The starting design was a 94-residue minibinder that lay against its target, a serine aminopeptidase S33 domain-containing protein, mainly through its third helix. All structures and effects described here were computed, not measured, and came from comparing predicted interfaces.

Target sequence: MKRWHLFTSFCAALALMAGCATLDEKQRDWIFQPSDRTWSGGAAAAEGMEDVWIKFNSRINDQNIRLHGLWLPADTDRDRPQAGKAPVMLYLHGARYNVTGSAPRMRRMQELGFSVLAIDYRGFGKSTHELPSEASAYEDARVAWDWLAQKYPNRPRYIFGHSLGGPIAINLANEVADESGTIVEGTFTSIADVVSTSKWGWMPLSLLITQRFEAVHKVATIGSPLLVVHGGEDRLILPDLGRKLFDAATQPKLFMLVEGGSHHNTNLVGQPQYRQALAQLFQLK

Starting design: MEEEVTFRFNANNPDDLFDAAEDYMREHGVPFPFDDPEMKRRKERIVREYVRDKRRRRGEDDDDEFVEISEDDFEEIKDLVLLDPFILFLIAAL

Predicted complex (target, then binder):
């Protein structure tokens, strides 16, 4: 082989690798959209919550990571956080903004009797700056879960995920065996399925997706009860995807349709329905 | 929960939604990078479809000139507008 052909083949390989890396980085940026900004009223709702810091060395890239979170104890545990009996929840938020935007939902879960930890994945808010990925979000959620399990080993502990946080919650539930239950709200089966519900869904776009979030392939083996909550008016994630995810799960499971709920307001609109669903599926009061 | 943030605009001018939300977007959200005329048309189409569907599903009067959209529903509209550029990026990579 001539030396000139070896040089051109080497350059072509470098260009292909750069193109693939760019494709992945752009998807991570578009899907996660991390920010220091917050929803209106998030800062006020977060007042009085305790800042939590979780440090670890990442197995993905050997970086020292520091996760920021917010802790909101249940009212019944306010005076005795370690000796309390309230169930504990790990709250996993979706794309955009940061954990302060989760504060209103945290308070609604507190009203339902939970002590709530919400965290920012790396790249979000005050957590270590790094472009997040599916793999890093999974690691960050697991680290936060293990931290919570060490702090509250004798309390029932629940996983909650909203939107993009739903597949993260299901992956965590599939990896661990100590959860008492999992709740997902306004979530989906996979990124590929979300793309396929668009008007371009006839195209083979799934071949290019690097951030797949394939909850549908994990949900049958989570080993604990699953509550699937979906807004009937969700236009971003069609209710059919929530139903498909629910159908793929094993018993015990419950589907909670919130008919007036949209993608972001289903937690609020569905608040009256949550009490009954929690009692039925998890035997919580 | 805190007092709900809402945006009121004329249903016949869907672009008015983003004018009504301008201060909100400046303070609370990432501004849309949508000076592109094509993206402007997509925004208008998505808002018209969202309002029409919301009124139909909730039984609201189509004769009302003004529409009120909550902060949560505005963020859903933002999600819908942002989904198109992601899909178009994937198409371009084919």
């Amino acid at each position: 082989m001539k030396r000139w052909h070896l040089f051109t083949s080497f350059c072509a390989a470098l260009a292909l690798m750069a193109g693939c890396a760019t494709l992945d980085e752009k998807q991570r940026d578009w899907i996660f959209q991390p920010s220091d900004r917050t929803w209106s009223g998030g800062a006020a709702a977060a007042e009085g919550m305790e800042d939590v810091w979780i440090k670890f060395n990442s197995r993905i890239n050997d970086q020292n990571i520091r996760l920021h979170g917010l802790w909101l104890p249940a009212d019944t545990d306010r005076d005795r956080p370690q000796a309390g009996k309230a169930p504990v929840m790990l709250y996993l938020h979706g794309a955009r903004y940061n954990v302060t935007g989760s504060a209103p939902r945290m308070r609604r879960m507190q009203e339902l009797g939970f002590s709530v930890l919400a965290i920012d994945y790396r790249g979000f808010g005050k957590s270590t700056h790094e472009l997040p990925s599916e793999a890093s979000a999974y690691e960050d959620a697991r680290v936060a879960w293990d931290w919570l399990a060490q702090k509250y080993p004798n309390r029932p502990r629940y996983i909650f995920g909203h939107s993009l946080g739903g597949p993260i919650a299901i992956n965590l539930a599939n990896e661990v065996a100590d959860e008492s239950g999992t709740i997902v709200e306004g979530t989906f089966t996979s990124i590929a399925d979300v793309v396929s519900t668009s008007k371009w869904g006839w195209m083979p776009l799934s071949l290019l997706i690097t951030q797949r979030f394939e909850a549908v392939h994990k949900v049958a083996t989570i080993g604990s009860p699953l509550l699937v909550v979906h807004g009937g008016e969700d236009r971003l994630i069609l209710p059919d995807l929530g139903r498909k995810l629910f159908d793929a799960a094993t018993q015990p499971k419950l589907f909670m349709l919130v008919e007036g709920g949209s993608h972001h307001n289903t937690n609020l609109v569905g608040q009256p329905q949550y009490r009954q669903a929690l009692a039925q599926l998890f035997q919580l009061k | 929960m805190e007092e709900e943030v809402t945006f009121r605009f004329n249903a016949n001018n869907p672009d008015d939604l983003f004018d009504a939300a301008e201060d909100y977007m400046r303070e609370h959200g990432v501004p849309f990078p949508f000076d592109d005329p094509e993206m402007k048309r997509r925004k208008e189409r998505i808002v018209r479809e969202y309002v029409r569907d919301k009124r139909r599903r909730r039984g609201e009067d189509d004769d009302d000139e003004f529409v009120e959209i909550s902060e949560d529903d505005f963020e859903e509209i933002k999600d819908l507008v942002l989904l198109d550029p992601f899909i178009l990026f994937l198409i371009a990579a084919l």

The acidic first part of the binder's third helix faced a polar region around target Arg96, Tyr97, His263 and His264. Its hydrophobic end met target Trp30, Trp200 and Leu205. The binder's first helix rested against target Trp39 and Ser40, and its second against target Glu233 and Arg235. Each variant was made from, and compared with, the best design so far, called the parent sequence.

The first variant was E75D+L94A. Binder Glu75, in the third helix, formed a salt bridge with target Arg96, hydrogen-bonded to Arg96 and Tyr97, and touched Trp39 and His264. The binder's terminal Leu94 touched target Leu205 and Leu208. The pair was predicted to bind worse. Asp75 kept the salt bridge but lost the hydrogen bonds, and Ala94 made no steady contact. Shorter reach at either position could have been responsible.

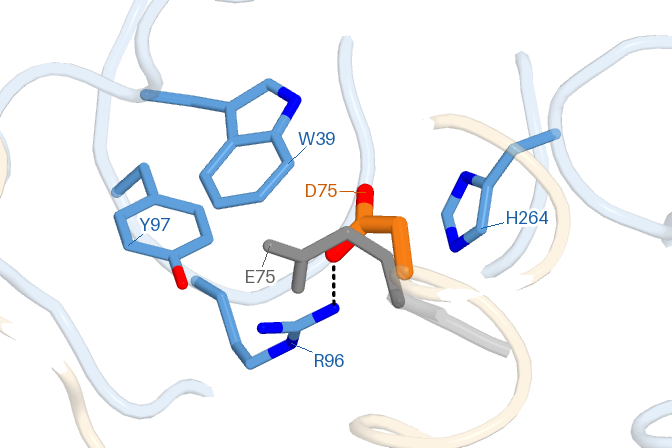
E75D beside target Trp39, Arg96, Tyr97 and His264, with the old side chain gray, the new one orange and target residues blue. The close-ups each come from a single predicted structure, whose polar contacts are dashed; some don't hold up in repeat predictions, and the text doesn't count them.

E76D+D79K altered two more acids in that helix. Binder Glu76 hydrogen-bonded to the backbone of target Arg235 and His263, while binder Asp79 paired with target Arg96 and hydrogen-bonded to His264. Predicted binding was far weaker, and the binder could not be placed reliably. A lysine facing Arg96 may have been repelled, or the shorter Asp76 may have fallen short of its partners.

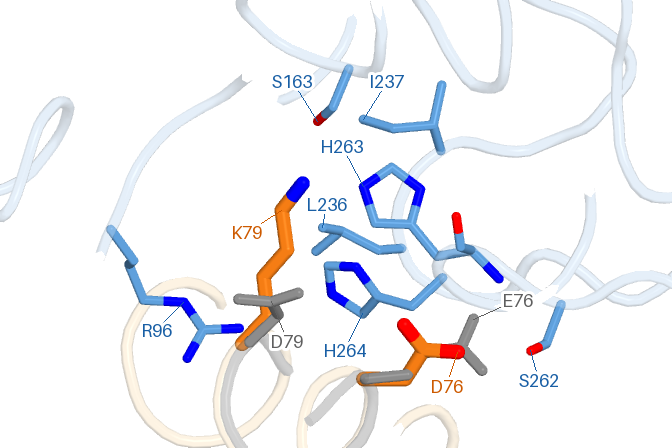
E76D+D79K laid onto the parent's pose, near target Arg96, His263 and His264.

E75N+L94F put a neutral amide where binder Glu75 met target Arg96 and Tyr97, and a ring where Leu94 met the two target leucines. This was predicted to be harmful. Asn75 touched only target Trp39, whereas Phe94 lay against target Met203, Pro204 and Leu208. The lost polar bonds seemed the likelier cause, although neither change was tested alone.

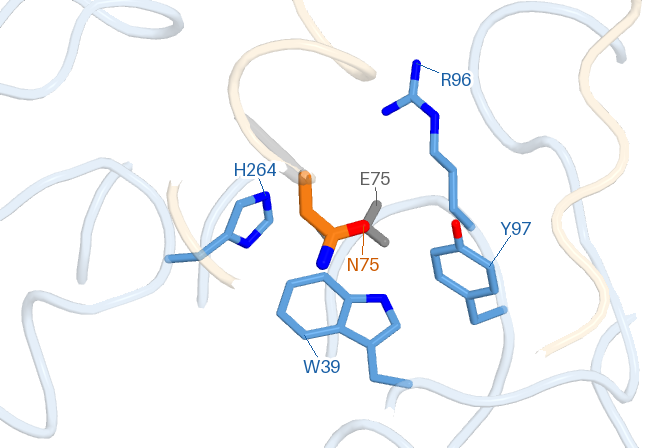
E75N among target Trp39, Arg96, Tyr97 and His264.

L88A trimmed a third-helix leucine that rested on target Trp200. The change was predicted to be harmless but offered no gain, and was not kept. Ala88 had no steady contact, so binder Ile87 and Ile91 perhaps covered the tryptophan well enough.

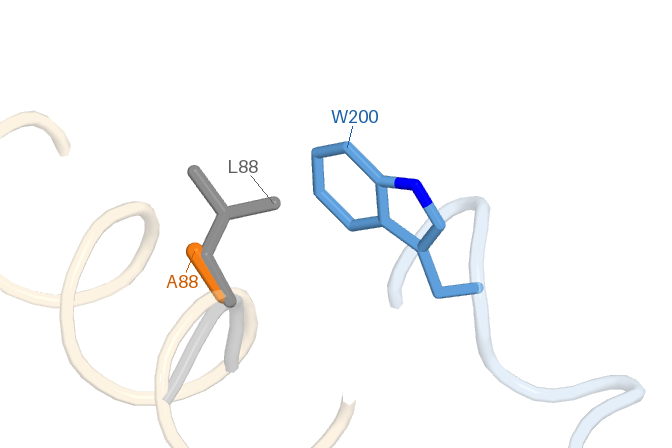
L88A next to target Trp200.

In the second helix, D53W replaced an aspartate that formed a salt bridge with target Arg235. The variant was predicted to bind worse. Trp53 lay against target Glu233 and Arg235, and binder Lys54 gained a salt bridge to Glu233, but these apparently did not make up for the original charge pair.

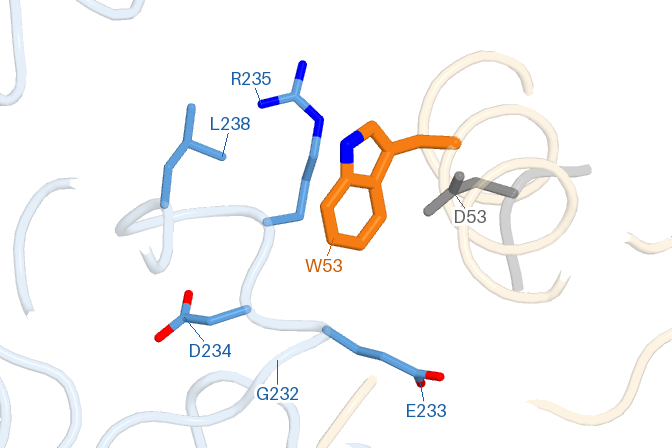
D53W near target Glu233, Asp234 and Arg235.

D84E lengthened a third-helix aspartate that only grazed target Trp200. Predicted binding was stronger, and the variant became the parent sequence. Glu84 now rested on the tryptophan, probably because its extra methylene group brought it within reach of the ring without altering the charge.

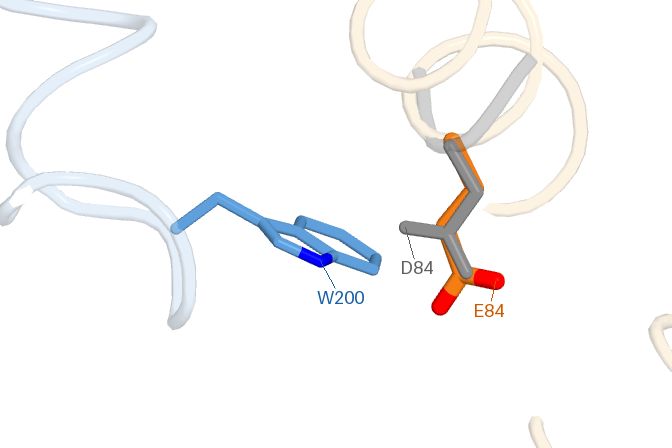
D84E beside target Trp200.

I91V shortened binder Ile91, which sat among target Trp200, Met203 and Leu205. It was predicted to be tolerated, with no advantage, and the parent sequence was retained. Valine reached the same residues, suggesting that a slightly smaller branched side chain sufficed.

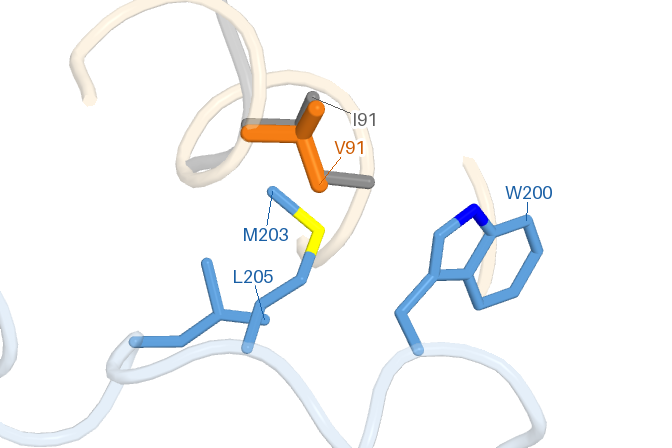
I91V among target Trp200, Met203 and Leu205.

E84Q+L90G neutralized binder Glu84, on target Trp200, and removed the side chain of binder Leu90, which touched target Gln27 and Leu205. The combination was predicted to be severely damaging, and no reliable complex emerged. Glycine offers little packing surface and tends to destabilize helices, but the lost charge could also have contributed.

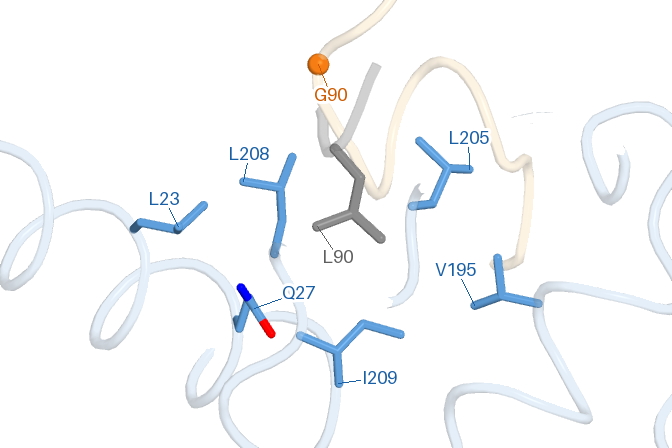
L90G laid onto the parent's pose, near target Leu23, Gln27, Leu205 and Leu208.

Y50F+E84I took the hydroxyl from a second-helix tyrosine lying against target Arg235, and replaced the glutamate on target Trp200 with isoleucine. This variant was predicted to bind far worse. Its placement was too uncertain for contacts to explain the loss or to assign it to either change.

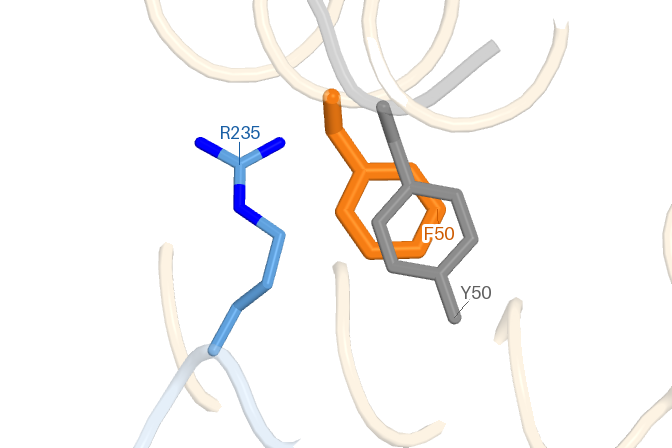
Y50F beside target Arg235.

E84A cut the same glutamate on target Trp200 back to a methyl group. Predicted binding weakened. Ala84 made no steady contact, supporting the inference that this position benefited from reaching the ring.

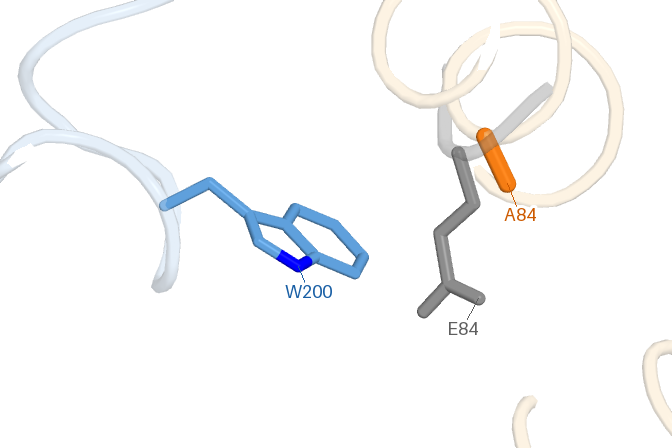
E84A next to target Trp200.

E76K reversed the charge of binder Glu76, which lay near the like-charged target Asp234 while bonding to the backbone of Arg235 and His263. The change was predicted to be very harmful, and left no dependable placement. Lysine cannot accept hydrogen bonds as a carboxylate does, and those bonds probably mattered more than any repulsion from Asp234.

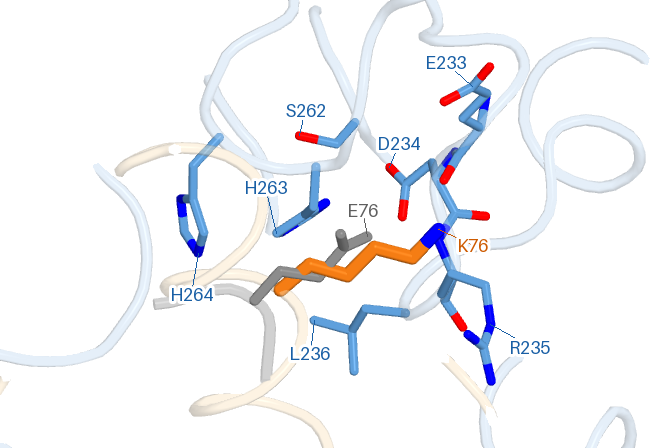
E76K laid onto the parent's pose, near target Asp234, Arg235 and His263.

L82Q+L83V changed two leucines midway along the third helix. Binder Leu82 brushed target Trp30, Gln33 and Arg96, and binder Leu83 brushed target Leu236. Together the changes were predicted to be damaging. Gln82 gained a hydrogen bond to Gln33, and Val83 remained marginal. However, binder Glu75 lost its bonds to Arg96, and binder Asp73 its bond to target Ser262. The new contact apparently did not repay the disturbance nearby.

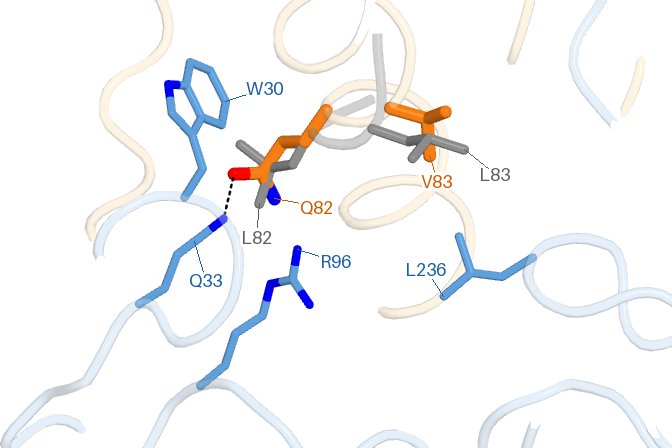
L82Q+L83V with target Trp30, Gln33, Arg96 and Leu236.

K78I+F86Y also lay in the third helix. Binder Lys78 hydrogen-bonded to target Tyr97 but sat close to the positive Arg96, while binder Phe86 touched target Gln27, Trp30 and Ile31. The pair was predicted to be advantageous, and both changes joined Glu84 in the parent sequence. Ile78 only skimmed Arg96, while Tyr86 kept the ring contacts and added a hydrogen bond to Gln27. Relief of repulsion, the new bond, or both could have explained the gain.

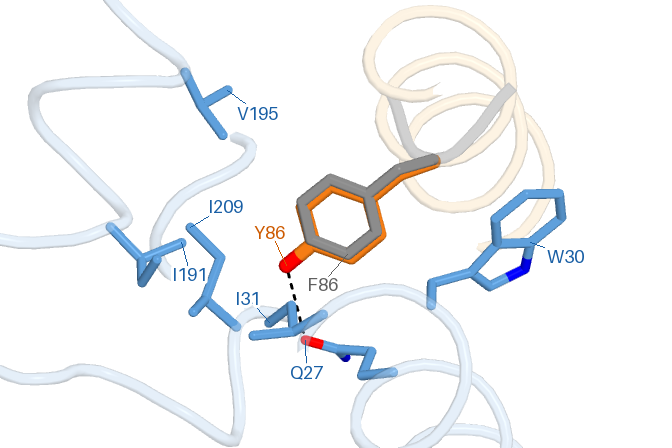
F86Y against target Gln27, Trp30 and Ile31.

R57H replaced a second-helix arginine that touched target Glu233 and lay near the like-charged Arg235. Predicted binding was about the same, and the change was not carried forward. His57 still touched Glu233 and hydrogen-bonded to it, so one workable polar contact seemed to have replaced another.

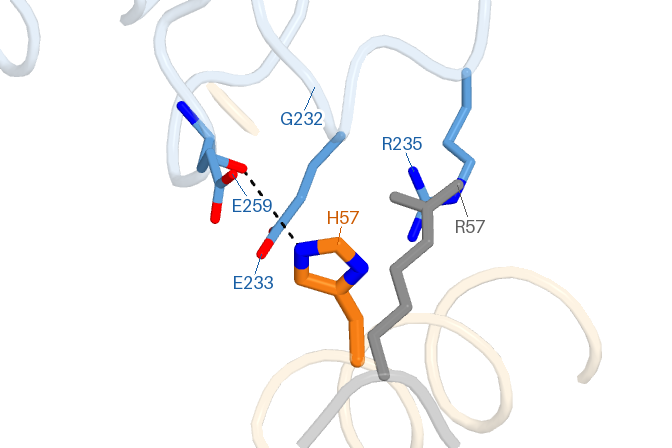
R57H near target Gly232, Glu233 and Arg235.

E76R put arginine in place of the binder glutamate that bonded to the backbone of target Arg235 and His263. The variant was predicted to bind far worse and could not be positioned with confidence. As with lysine, the likely cause was a positive hydrogen-bond donor standing where the target backbone favored an acceptor.

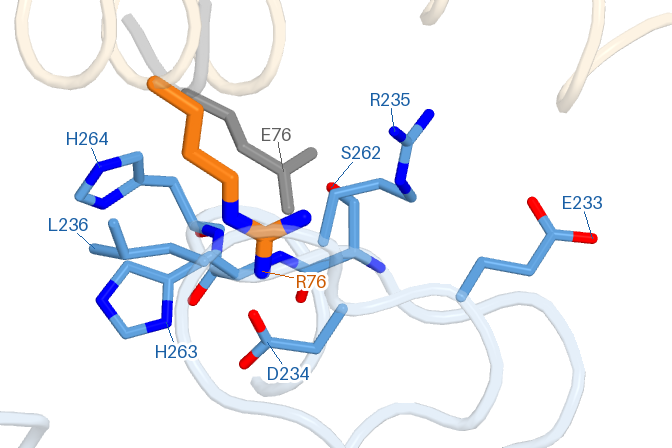
E76R laid onto the parent's pose, near target Asp234, Arg235 and His263.

A93G+L94V altered the binder's tip, where Ala93 lightly touched target Leu23 and Leu208, and Leu94 lay on target Pro204 and Leu208. Predicted binding was weaker. Gly93 grazed Leu208, and Val94 touched Leu208 alone. Farther away, binder Glu75 lost its bonds to target Arg96 and Tyr97. A looser, smaller tip may have shifted how the whole helix sat.

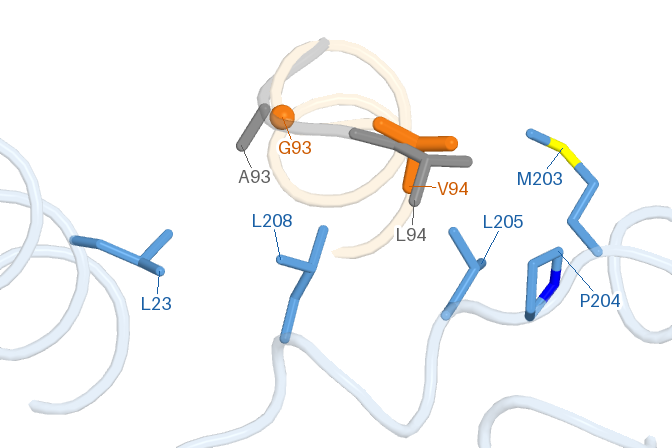
A93G+L94V near target Leu23, Pro204 and Leu208.

D79E+Y86T lengthened the binder aspartate linking target Arg96 and His264, and removed the binder ring that met target Gln27, Trp30 and Ile31. This was predicted to be highly damaging. Glu79 kept its salt bridge and hydrogen bond, but Thr86 touched only Trp30, and binder Glu75, Pro85 and Ile87 also lost contacts. The missing ring was the more evident explanation, though the longer acid may also have displaced the helix.

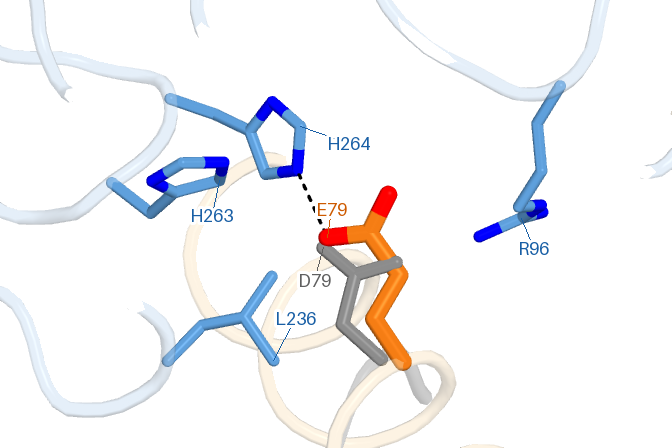
D79E among target Arg96, Leu236, His263 and His264.

The best design overall carried K78I+D84E+F86Y. It was predicted to bind far better than the starting design, and its interface was modelled with confidence.

Final design: MEEEVTFRFNANNPDDLFDAAEDYMREHGVPFPFDDPEMKRRKERIVREYVRDKRRRRGEDDDDEFVEISEDDFEEIIDLVLLEPYILFLIAAL

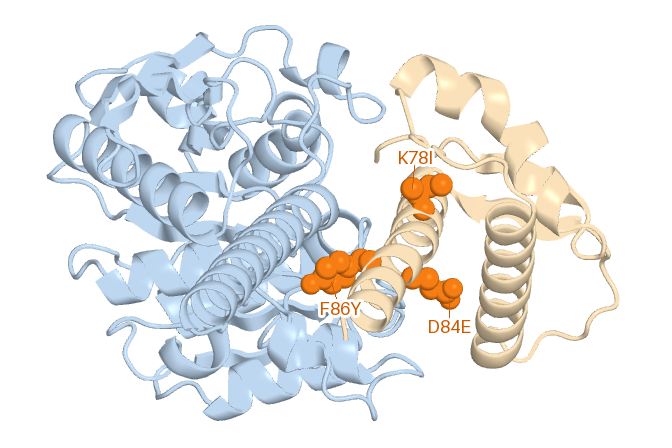
The whole final complex, with the target pale blue, the binder pale orange and the side chains that differ from the start as orange spheres.

For this target, the predictions favored a helix with an acidic stretch followed by a largely hydrophobic one. Binder position 76 needed a hydrogen-bond acceptor, by all indications glutamate, facing the backbone of target Arg235 and His263. Glutamate at binder position 84 suited target Trp200 better than aspartate or alanine, and binder Asp53 supplied a charge partner for target Arg235. Evidence from paired changes, which was less direct, favored binder Glu75 and Asp79 around target Arg96, an uncharged residue at 78, tyrosine at 86 against target Gln27 and Trp30, and leucines at 82, 83, 90 and 94. Binder positions 88 and 91 accepted smaller nonpolar side chains, and 57 accepted histidine. The predictions argued most clearly against a positive charge at 76, and more tentatively against lysine at 79, a shorter side chain at 75, loss of the ring at 86, and glycine near the end of the helix.